# A minibinder paired with an edge strand of a capsid protein

The starting design was a 91-residue minibinder that lay against its target, a capsid protein, strand to strand.

Target sequence: MAEFITSSDVPKLVQNQFQQSATGTGYTVLPNGICLEWGSVSVSSGSQQVAVTLPKTLARVYNAVVCVQHPVNEGAYVAYVRAISTSTLTLYKYGSAANTLRWFVVGSVS

Starting binder sequence: GRKLKFKLKKPSKHDNDIIQDGDVRIVIDNKKGEITVNAPKGTKVKFEAENAKDADDKNPSRLRITIKKANGEEHTHVVEYPDPVEVESDQ

Predicted structure:
């Protein structure tokens, strides 16, 4: 018995090849095993270290970035990646304002 | 979610620590010696001090934080301290 796949089925079939949690803090795993992860974390006033658990644990880490989301044109706020492991992204924020840090990580699950 | 508070026996001057582990957020205000945990119901959090024993100990003092989520996931975080650290067991 022949099975039929219509043209309207193709987008869903492709999407089903990706393991993902496509939320505000989330991840997607490409079919080749490359994993993209993203998110944000609120931070209070003052300088502080922030440990963020990656939503998808990696086998290898390639890169990570962070920036400060700051709505005013005042330029003394810095965030940087202090450390990255297969499960944890460690960030640091310098500055007096309460902010949101936005981060992105690339790695692989194999 | 639920808010829980704990205290360090002695304040520390180093910068505050934030742990964001999914819906679990732990803020350690080191200058005040205060720990605030915001987490969904069913979350268990344990604090264990692992302090340097003497001058010959190569391991720094650290606070080990274990989070057990309602779904059974268990994650461990470590915060290093320049001096011995203790969390008050009854607050």
């Amino acid at each position: 018995m022949a099975e039929f796949i219509t043209s309207s089925d193709v987008p869903k079939l492709v999407q089903n090849q990706f393991q993902q949690s496509a939320t505000g803090t989330g991840y997607t795993v490409l079919p080749n095993g490359i994993c993209l992860e993203w998110g944000s974390v609120s931070v209070s006033s003052g300088s502080q270290q922030v440990a963020v658990t990656l939503p998808k644990t990696l086998a290898r880490v390639y890169n990570a970035v962070v920036c400060v989301q700051h709505p005013v044109n005042e330029g003394a706020y810095v965030a940087y990646v202090r450390a990255i492991s297969t499960s944890t992204l460690t960030l640091y924020k310098y500055g007096s304002a309460a902010n949101t840090l936005r981060w992105f990580v690339v790695g692989s699950v194999s | 979610g639920r808010k829980l508070k704990f205290k360090l026996k002695k304040p520390s001057k180093h910068d505050n620590d934030i742990i964001q582990d999914g819906d679990v957020r732990i803020v350690i205000d080191n200058k005040k010696g205060e720990i605030t945990v915001n987490a969904p119901k069913g979350t268990k959090v344990k604090f264990e001090a692992e302090n340097a024993k003497d001058a010959d100990d190569k391991n720094p003092s650290r606070l080990r934080i274990t989070i057990k989520k309602a779904n059974g996931e268990e994650h461990t975080h470590v915060v290093e301290y320049p001096d011995p650290v203790e969390v008050e067991s009854d607050q």

The binder's second strand formed backbone hydrogen bonds from N16, I18 and Q20 to target Q49, A51 and T53. Binder I18 rested against target V43, Q48 and V50, and binder Q20 against target V41. At one end of the pairing, binder loop residue D15 met target S47 and Y92; at the other, binder D21 hydrogen-bonded to target T53. From the binder's third strand, R25 reached the backbone of target S42.

All structures and binding effects described here were predicted computationally rather than measured. Each trial mutated the parent, the best binder up to that point, and was compared with it.

## The pairing strand and its surroundings

In trial 1, I19->T/H75->F was predicted to be highly detrimental to binding. Binder I19 and H75 had only grazed target A51 and T53, respectively, yet the variant could not be placed reliably on the target. Such light contacts did not explain the loss.

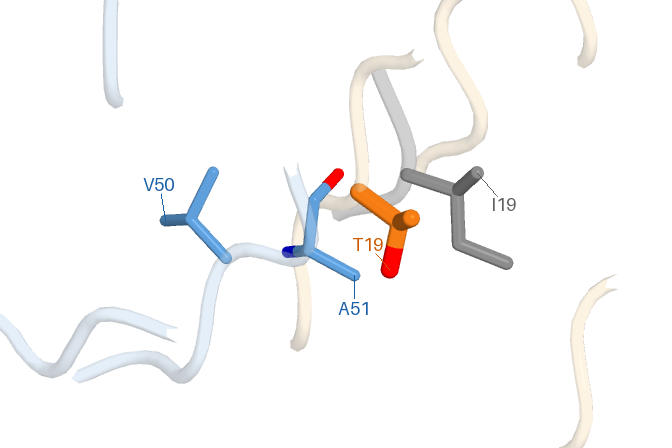
Binder I19->T near target V50 and A51, overlaid on the parent's pose, with the old side chain gray, the new one orange and target residues blue. Throughout, dashed lines are the polar contacts of just the one model drawn; a bond that most other predictions lack is treated as absent in the text.

The N16->Q/I19->N/H77->N variant of trial 2 was predicted to bind far worse. Binder N16 had paired with target Q49, while binder I19 and H77 lay at the fringe of the interface. No dependable complex emerged. Both this trial and the previous one made position 19 polar, which may have destabilized the pairing strand, although neither isolated that change.

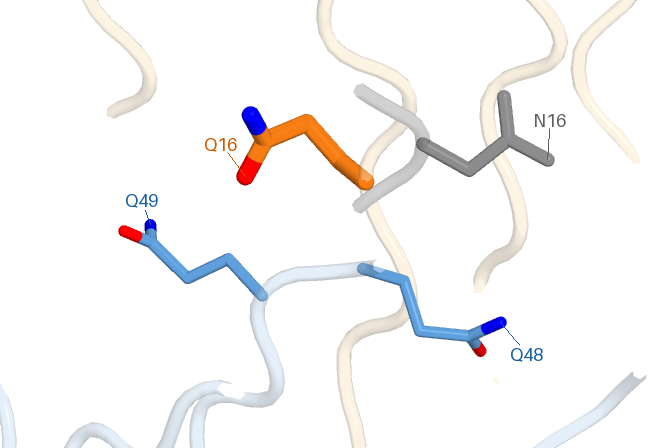
Binder N16->Q near target Q48 and Q49, overlaid on the parent's pose.

Trial 3 introduced H14->F/I18->T; the binder was now expected to bind more readily, and it became the parent. Binder H14 had lacked a stable partner, whereas F14 lay against target Q48, Q49 and Y92, a plausible site for an aromatic ring. Binder D15 gained hydrogen bonds to target S47 and lost its bond to Y92. Binder T18 kept the strand pairing and the contact with target V50, but gave up V43 and Q48. The contacts pointed to the loop as the source of the gain, without separating the two mutations.

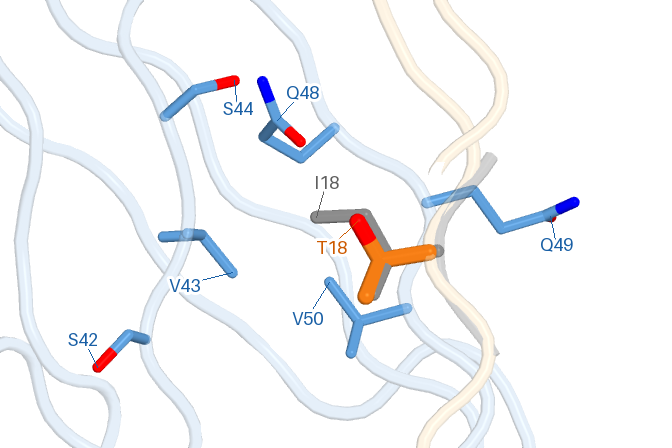
Binder I18->T among target S42, V43, S44, Q48, Q49 and V50.

Once T18->I/E34->T was introduced in trial 4, the modelled interaction strengthened, and both mutations were carried forward. The restored isoleucine again spanned target V43 and V50, a nonpolar patch that probably suited it better than threonine. Binder K13 gained a backbone hydrogen bond to target S47, and binder N16 exchanged a bond to target S44 for one to Q48. Binder position 34 had no lasting target contact before or after, so its share was unclear.

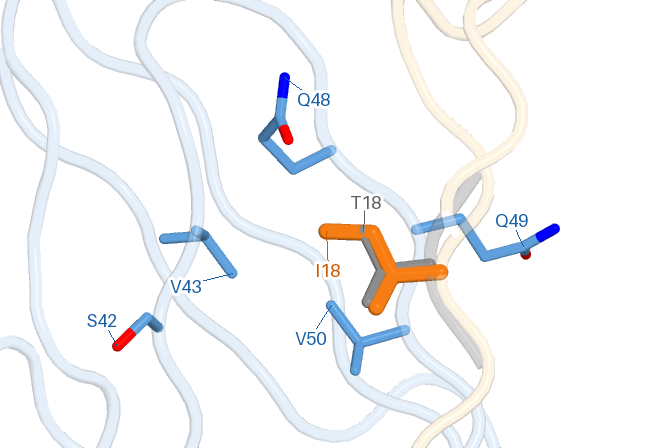
Binder T18->I among target S42, V43, Q48, Q49 and V50.

## The loop at target Y92 and the supporting fold

For predicted binding, F47->I/H77->D in trial 5 was strongly detrimental. Binder F47 had made no consistent target contact, and binder H77 had only brushed target T53. The variant had no well-defined placement. A disturbance of the binder's own fold was possible, but the interface contacts offered no explanation.

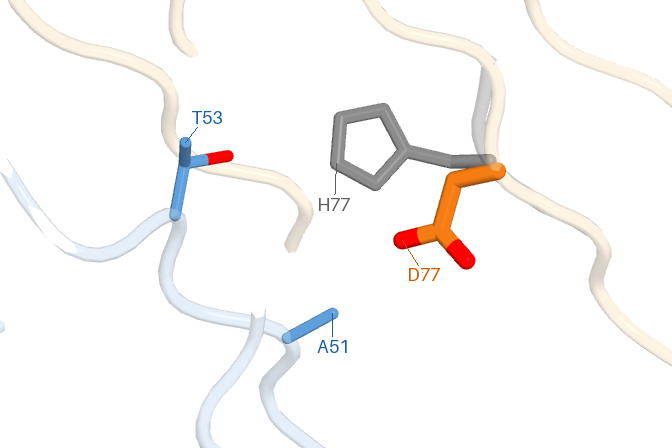
Binder H77->D near target A51 and T53, overlaid on the parent's pose.

The F14->K/H77->L variant of trial 6 bound far worse in the prediction. Lysine did not take over the ring's contacts with target Q49 and Y92, and binder K13 and D15 lost hydrogen bonds to target S47. Binder L77 only skimmed the target, and new contacts elsewhere, including binder H75 against target T53, did not compensate. The ring may have helped hold the loop in place.

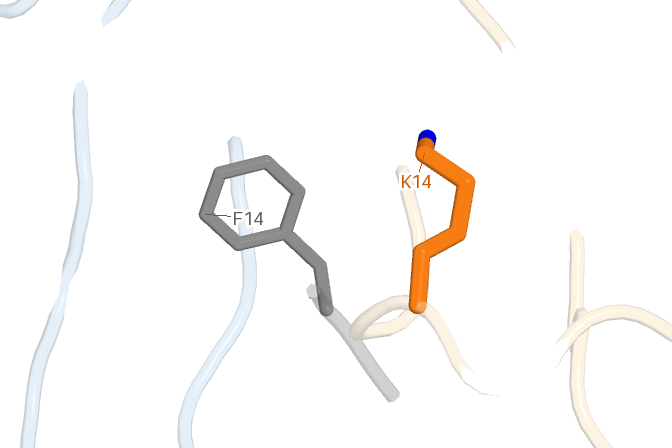
Binder F14->K, with the parent overlaid on the new pose and no target residue close enough to draw.

Trial 7 introduced F14->E/I18->S/R25->N; the binder was now predicted to bind much less readily. The mutations replaced the ring at target Y92, the hydrophobic side chain at target V43 and V50, and the arginine that reached target S42. No credible complex remained, and the loss could not be assigned to any one change.

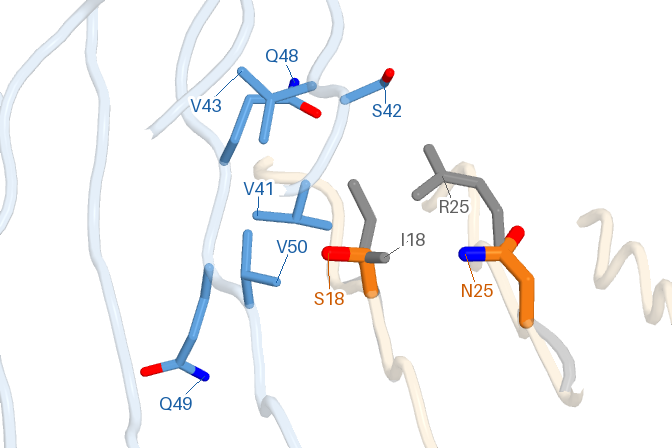
Binder I18->S/R25->N near target V41 to V43 and Q48 to V50, overlaid on the parent's pose.

With K7->A/G33->E/D83->G in place in trial 8, the computed interaction strengthened, and this variant became the parent. The mutations lay in the binder's first strand, fourth strand and a loop, respectively. None of these positions engaged the target steadily before or after, so the contacts left the gain unexplained.

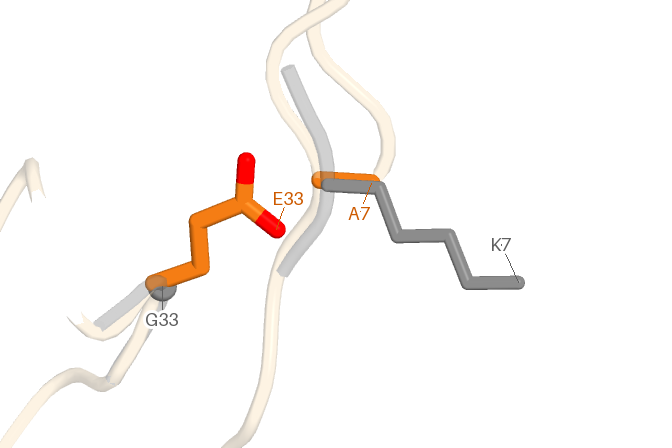
Binder K7->A/G33->E, with no target residue close enough to draw.

## Side chains along the paired strands

In trial 9, F14->S/Q20->N was detrimental to predicted binding. Binder S14 touched target S47 instead of Q49 and Y92. Binder N20 preserved the backbone pairing and the contact with target V41, and added one with V52. Loss of the ring therefore seemed the likelier cause.

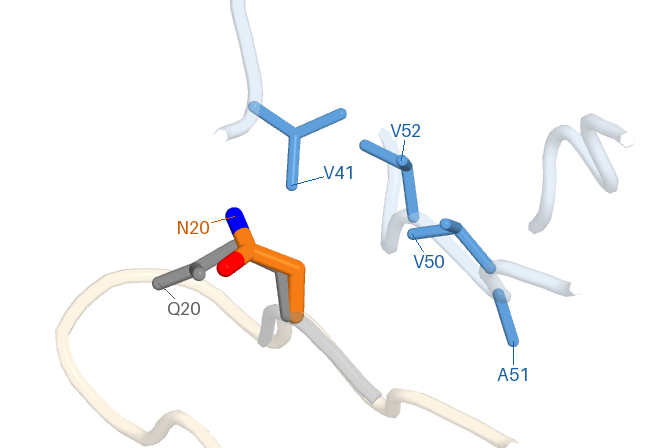
Binder Q20->N beside target V41, V50, A51 and V52.

The N16->Y/R25->Q variant of trial 10 was expected to bind worse. In the current parent, N16 hydrogen-bonded to target S44 and Q48; tyrosine leaned against both without those bonds, although the backbone pairing held. The shorter binder Q25 lost the bond to target S42, and binder K13 lost its bond to target S47. Added bulk apparently did not make up for these polar contacts.

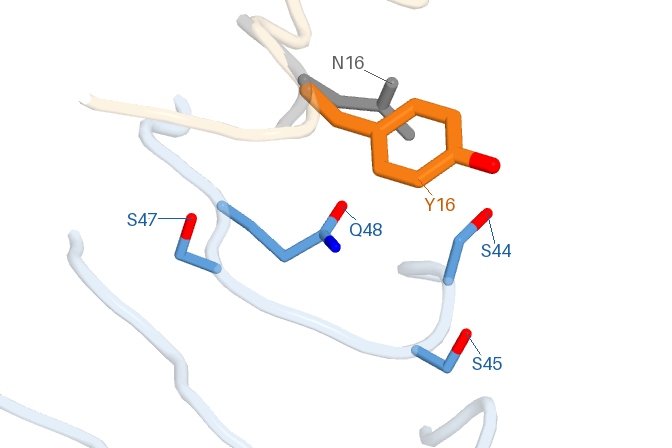
Binder N16->Y beside target S44, S45, S47 and Q48.

Trial 11 introduced N16->S/D17->R; the modelled binder now engaged the target far less readily, and its position was uncertain. Serine was probably too short to reproduce the side-chain bonds of binder N16, while arginine put a long, positive side chain where binder D17 had hydrogen-bonded to target Q49. Either could have contributed.

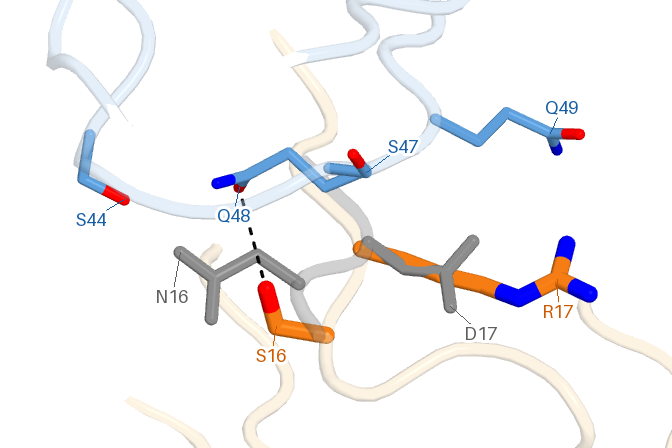
Binder N16->S/D17->R near target S44, S47, Q48 and Q49.

Once F14->D/D17->R was introduced in trial 12, the predicted interaction weakened sharply. Binder D14 found no stable partner, and binder R17 merely grazed target Q49. Binder K13 and D15 also lost hydrogen bonds to target S47, echoing the loosened loop seen with lysine at position 14.

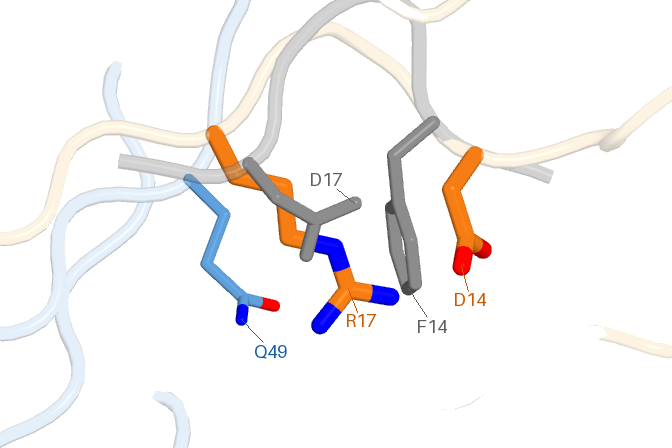
Binder F14->D/D17->R near target Q49, with the parent overlaid on the new pose.

For computed binding, F14->I/I19->V/Q20->Y in trial 13 was highly detrimental. Binder Y20 made broader contact, covering target V41, V50 and V52 and hydrogen-bonding to the S42 backbone, while binder V19 remained marginal. Binder I14, however, lost hold of target Q49 and Y92, suggesting that hydrophobicity alone could not replace the flat ring.

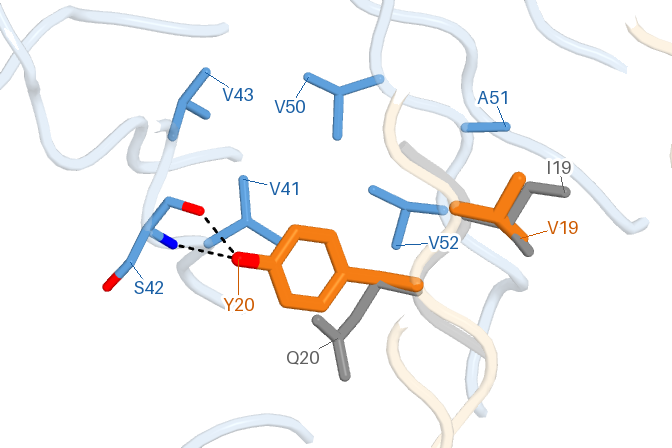
Binder I19->V/Q20->Y beside target V41 to V43 and V50 to V52.

The N16->F/I18->V/Q20->L variant of trial 14 was predicted to bind much worse, and its placement was unreliable. It removed the amide bonded to target S44 and Q48, shortened the side chain spanning target V43 and V50, and put leucine by target V41. A more hydrophobic pairing strand did not help in this combination.

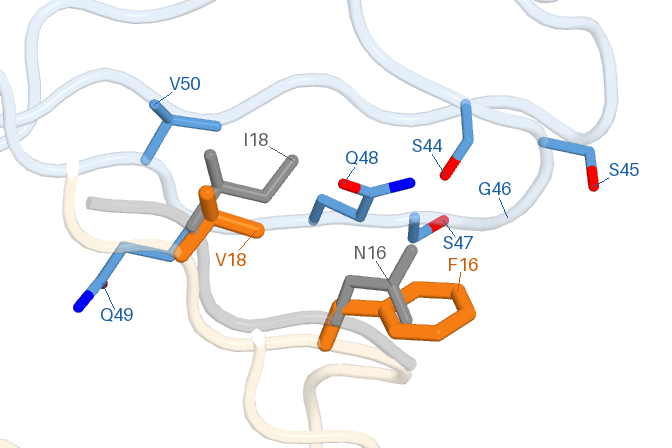
Binder N16->F/I18->V near target S44 through V50.

## Contacts flanking the paired strands

Trial 15 introduced D17->Y/R25->V; the binder was now expected to bind far less readily. Binder Y17 lay against target Q49 without the aspartate's hydrogen bond, and binder V25 did not reach target S42. Binder K13 also lost its bond to target S47, while binder Q20 traded contact with target V41 for a bond to the S40 backbone. The lost hydrogen bonds plausibly outweighed the new contacts.

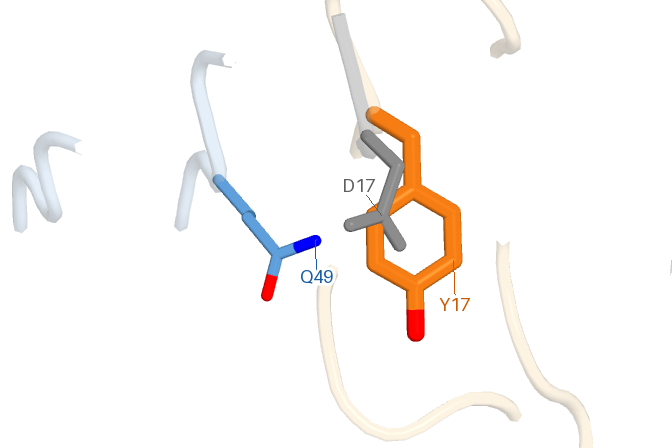
Binder D17->Y beside target Q49.

After I18->R/R25->F was introduced in trial 16, the modelled interaction weakened greatly, leaving no trustworthy arrangement of the two proteins. A charged arginine was probably ill suited to target V43 and V50, and a phenylalanine side chain could not donate a hydrogen bond to target S42.

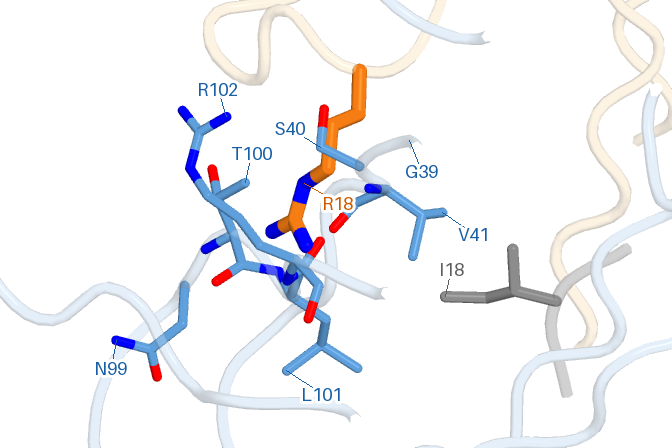
Binder I18->R overlaid on the parent's pose, with target G39 to V41 and N99 to R102 drawn.

In trial 17, K13->Y/D21->L was predicted to be detrimental to binding. Binder Y13 only brushed target S47, without the earlier backbone hydrogen bond. Binder L21 still touched target T53 but no longer hydrogen-bonded to it. Both ends of the pairing thus lost polar contacts, which a new contact between binder H77 and target A51 apparently did not offset.

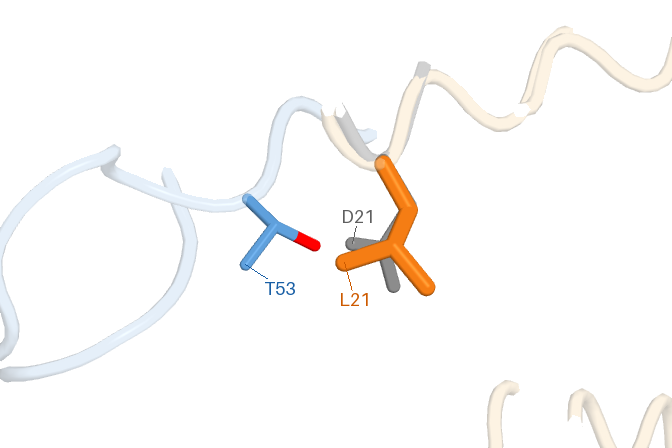
Binder D21->L beside target T53.

The F14->D/I18->T variant of trial 18 was computed to bind far worse. This was despite a salt bridge from binder D14 to target R82, and hydrogen bonds from binder D14 and T18 to target Y92 and Q48, respectively. Contact with target V43 disappeared at position 18, binder N16 lost bonds to target Q48 and Q49, and binder K13 lost its bond to target S47. The new polar contacts seemed a poor exchange for the parent's nonpolar ones.

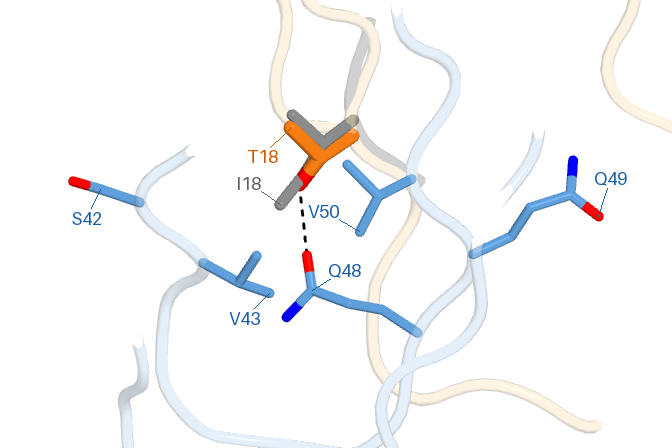
Binder I18->T among target S42, V43, Q48, Q49 and V50.

Trial 19 introduced D15->Q/R25->S; the binder now bound much less readily in the prediction. Binder D15 had held the backbone of target S47 through both its own backbone and its side chain, whereas the longer glutamine made only glancing contacts. Binder S25 fell short of target S42. The two losses could not be separated.

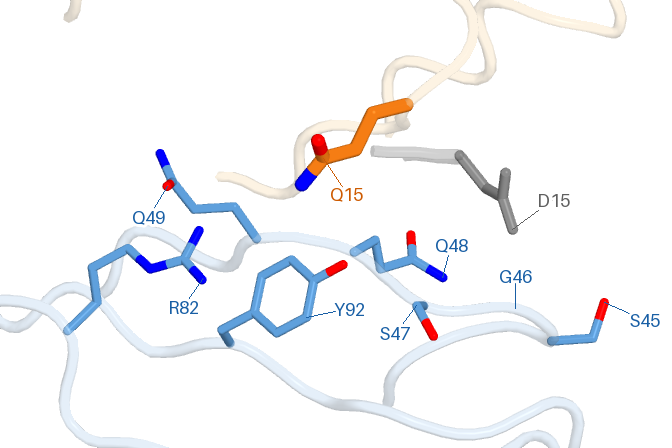
Binder D15->Q near target S45 to Q49, R82 and Y92.

## The interface as a whole

The best design came from trial 8 and carried K7->A/H14->F/G33->E/E34->T/D83->G relative to the start. It was predicted to bind far better than the starting design, with a confidently modelled interface.

Final binder sequence: GRKLKFALKKPSKFDNDIIQDGDVRIVIDNKKETITVNAPKGTKVKFEAENAKDADDKNPSRLRITIKKANGEEHTHVVEYPGPVEVESDQ

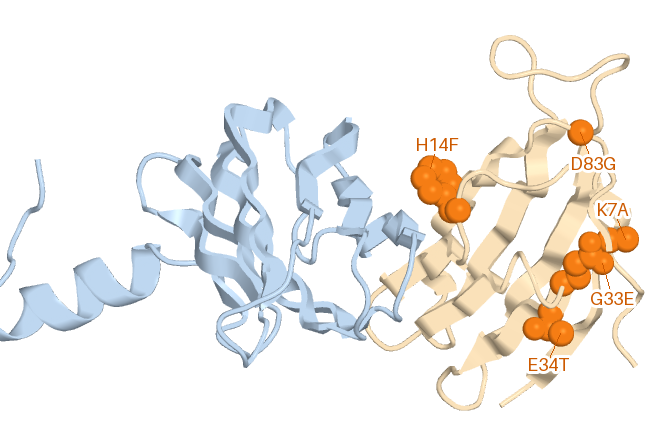
The final complex, with the target pale blue, the binder pale orange and side chains that differ from the start as orange spheres.

The predictions favored a binder strand whose positions 16, 18 and 20 paired with the target backbone from S47 to T53, preceded by a loop that held target S47 through K13 and D15. They favored an aromatic ring at binder position 14, against target Q49 and Y92, and isoleucine at 18, across target V43 and V50. Around these, the preferred side chains were polar: binder N16 for target S44 and Q48, binder aspartates 15, 17 and 21 for target S47, Q49 and T53, binder Q20 beside target V41, and the long binder R25 for the backbone of target S42.

The predictions disfavored variants with charged, small or aliphatic replacements for binder F14, bulky or nonpolar residues in place of the hydrogen-bonding side chains, or any tested substitute for binder R25. Variants altering binder I19, F47, H75 or H77 also fared poorly, although those residues had little or no target contact. Because every trial combined mutations, these preferences at single positions remained inferences.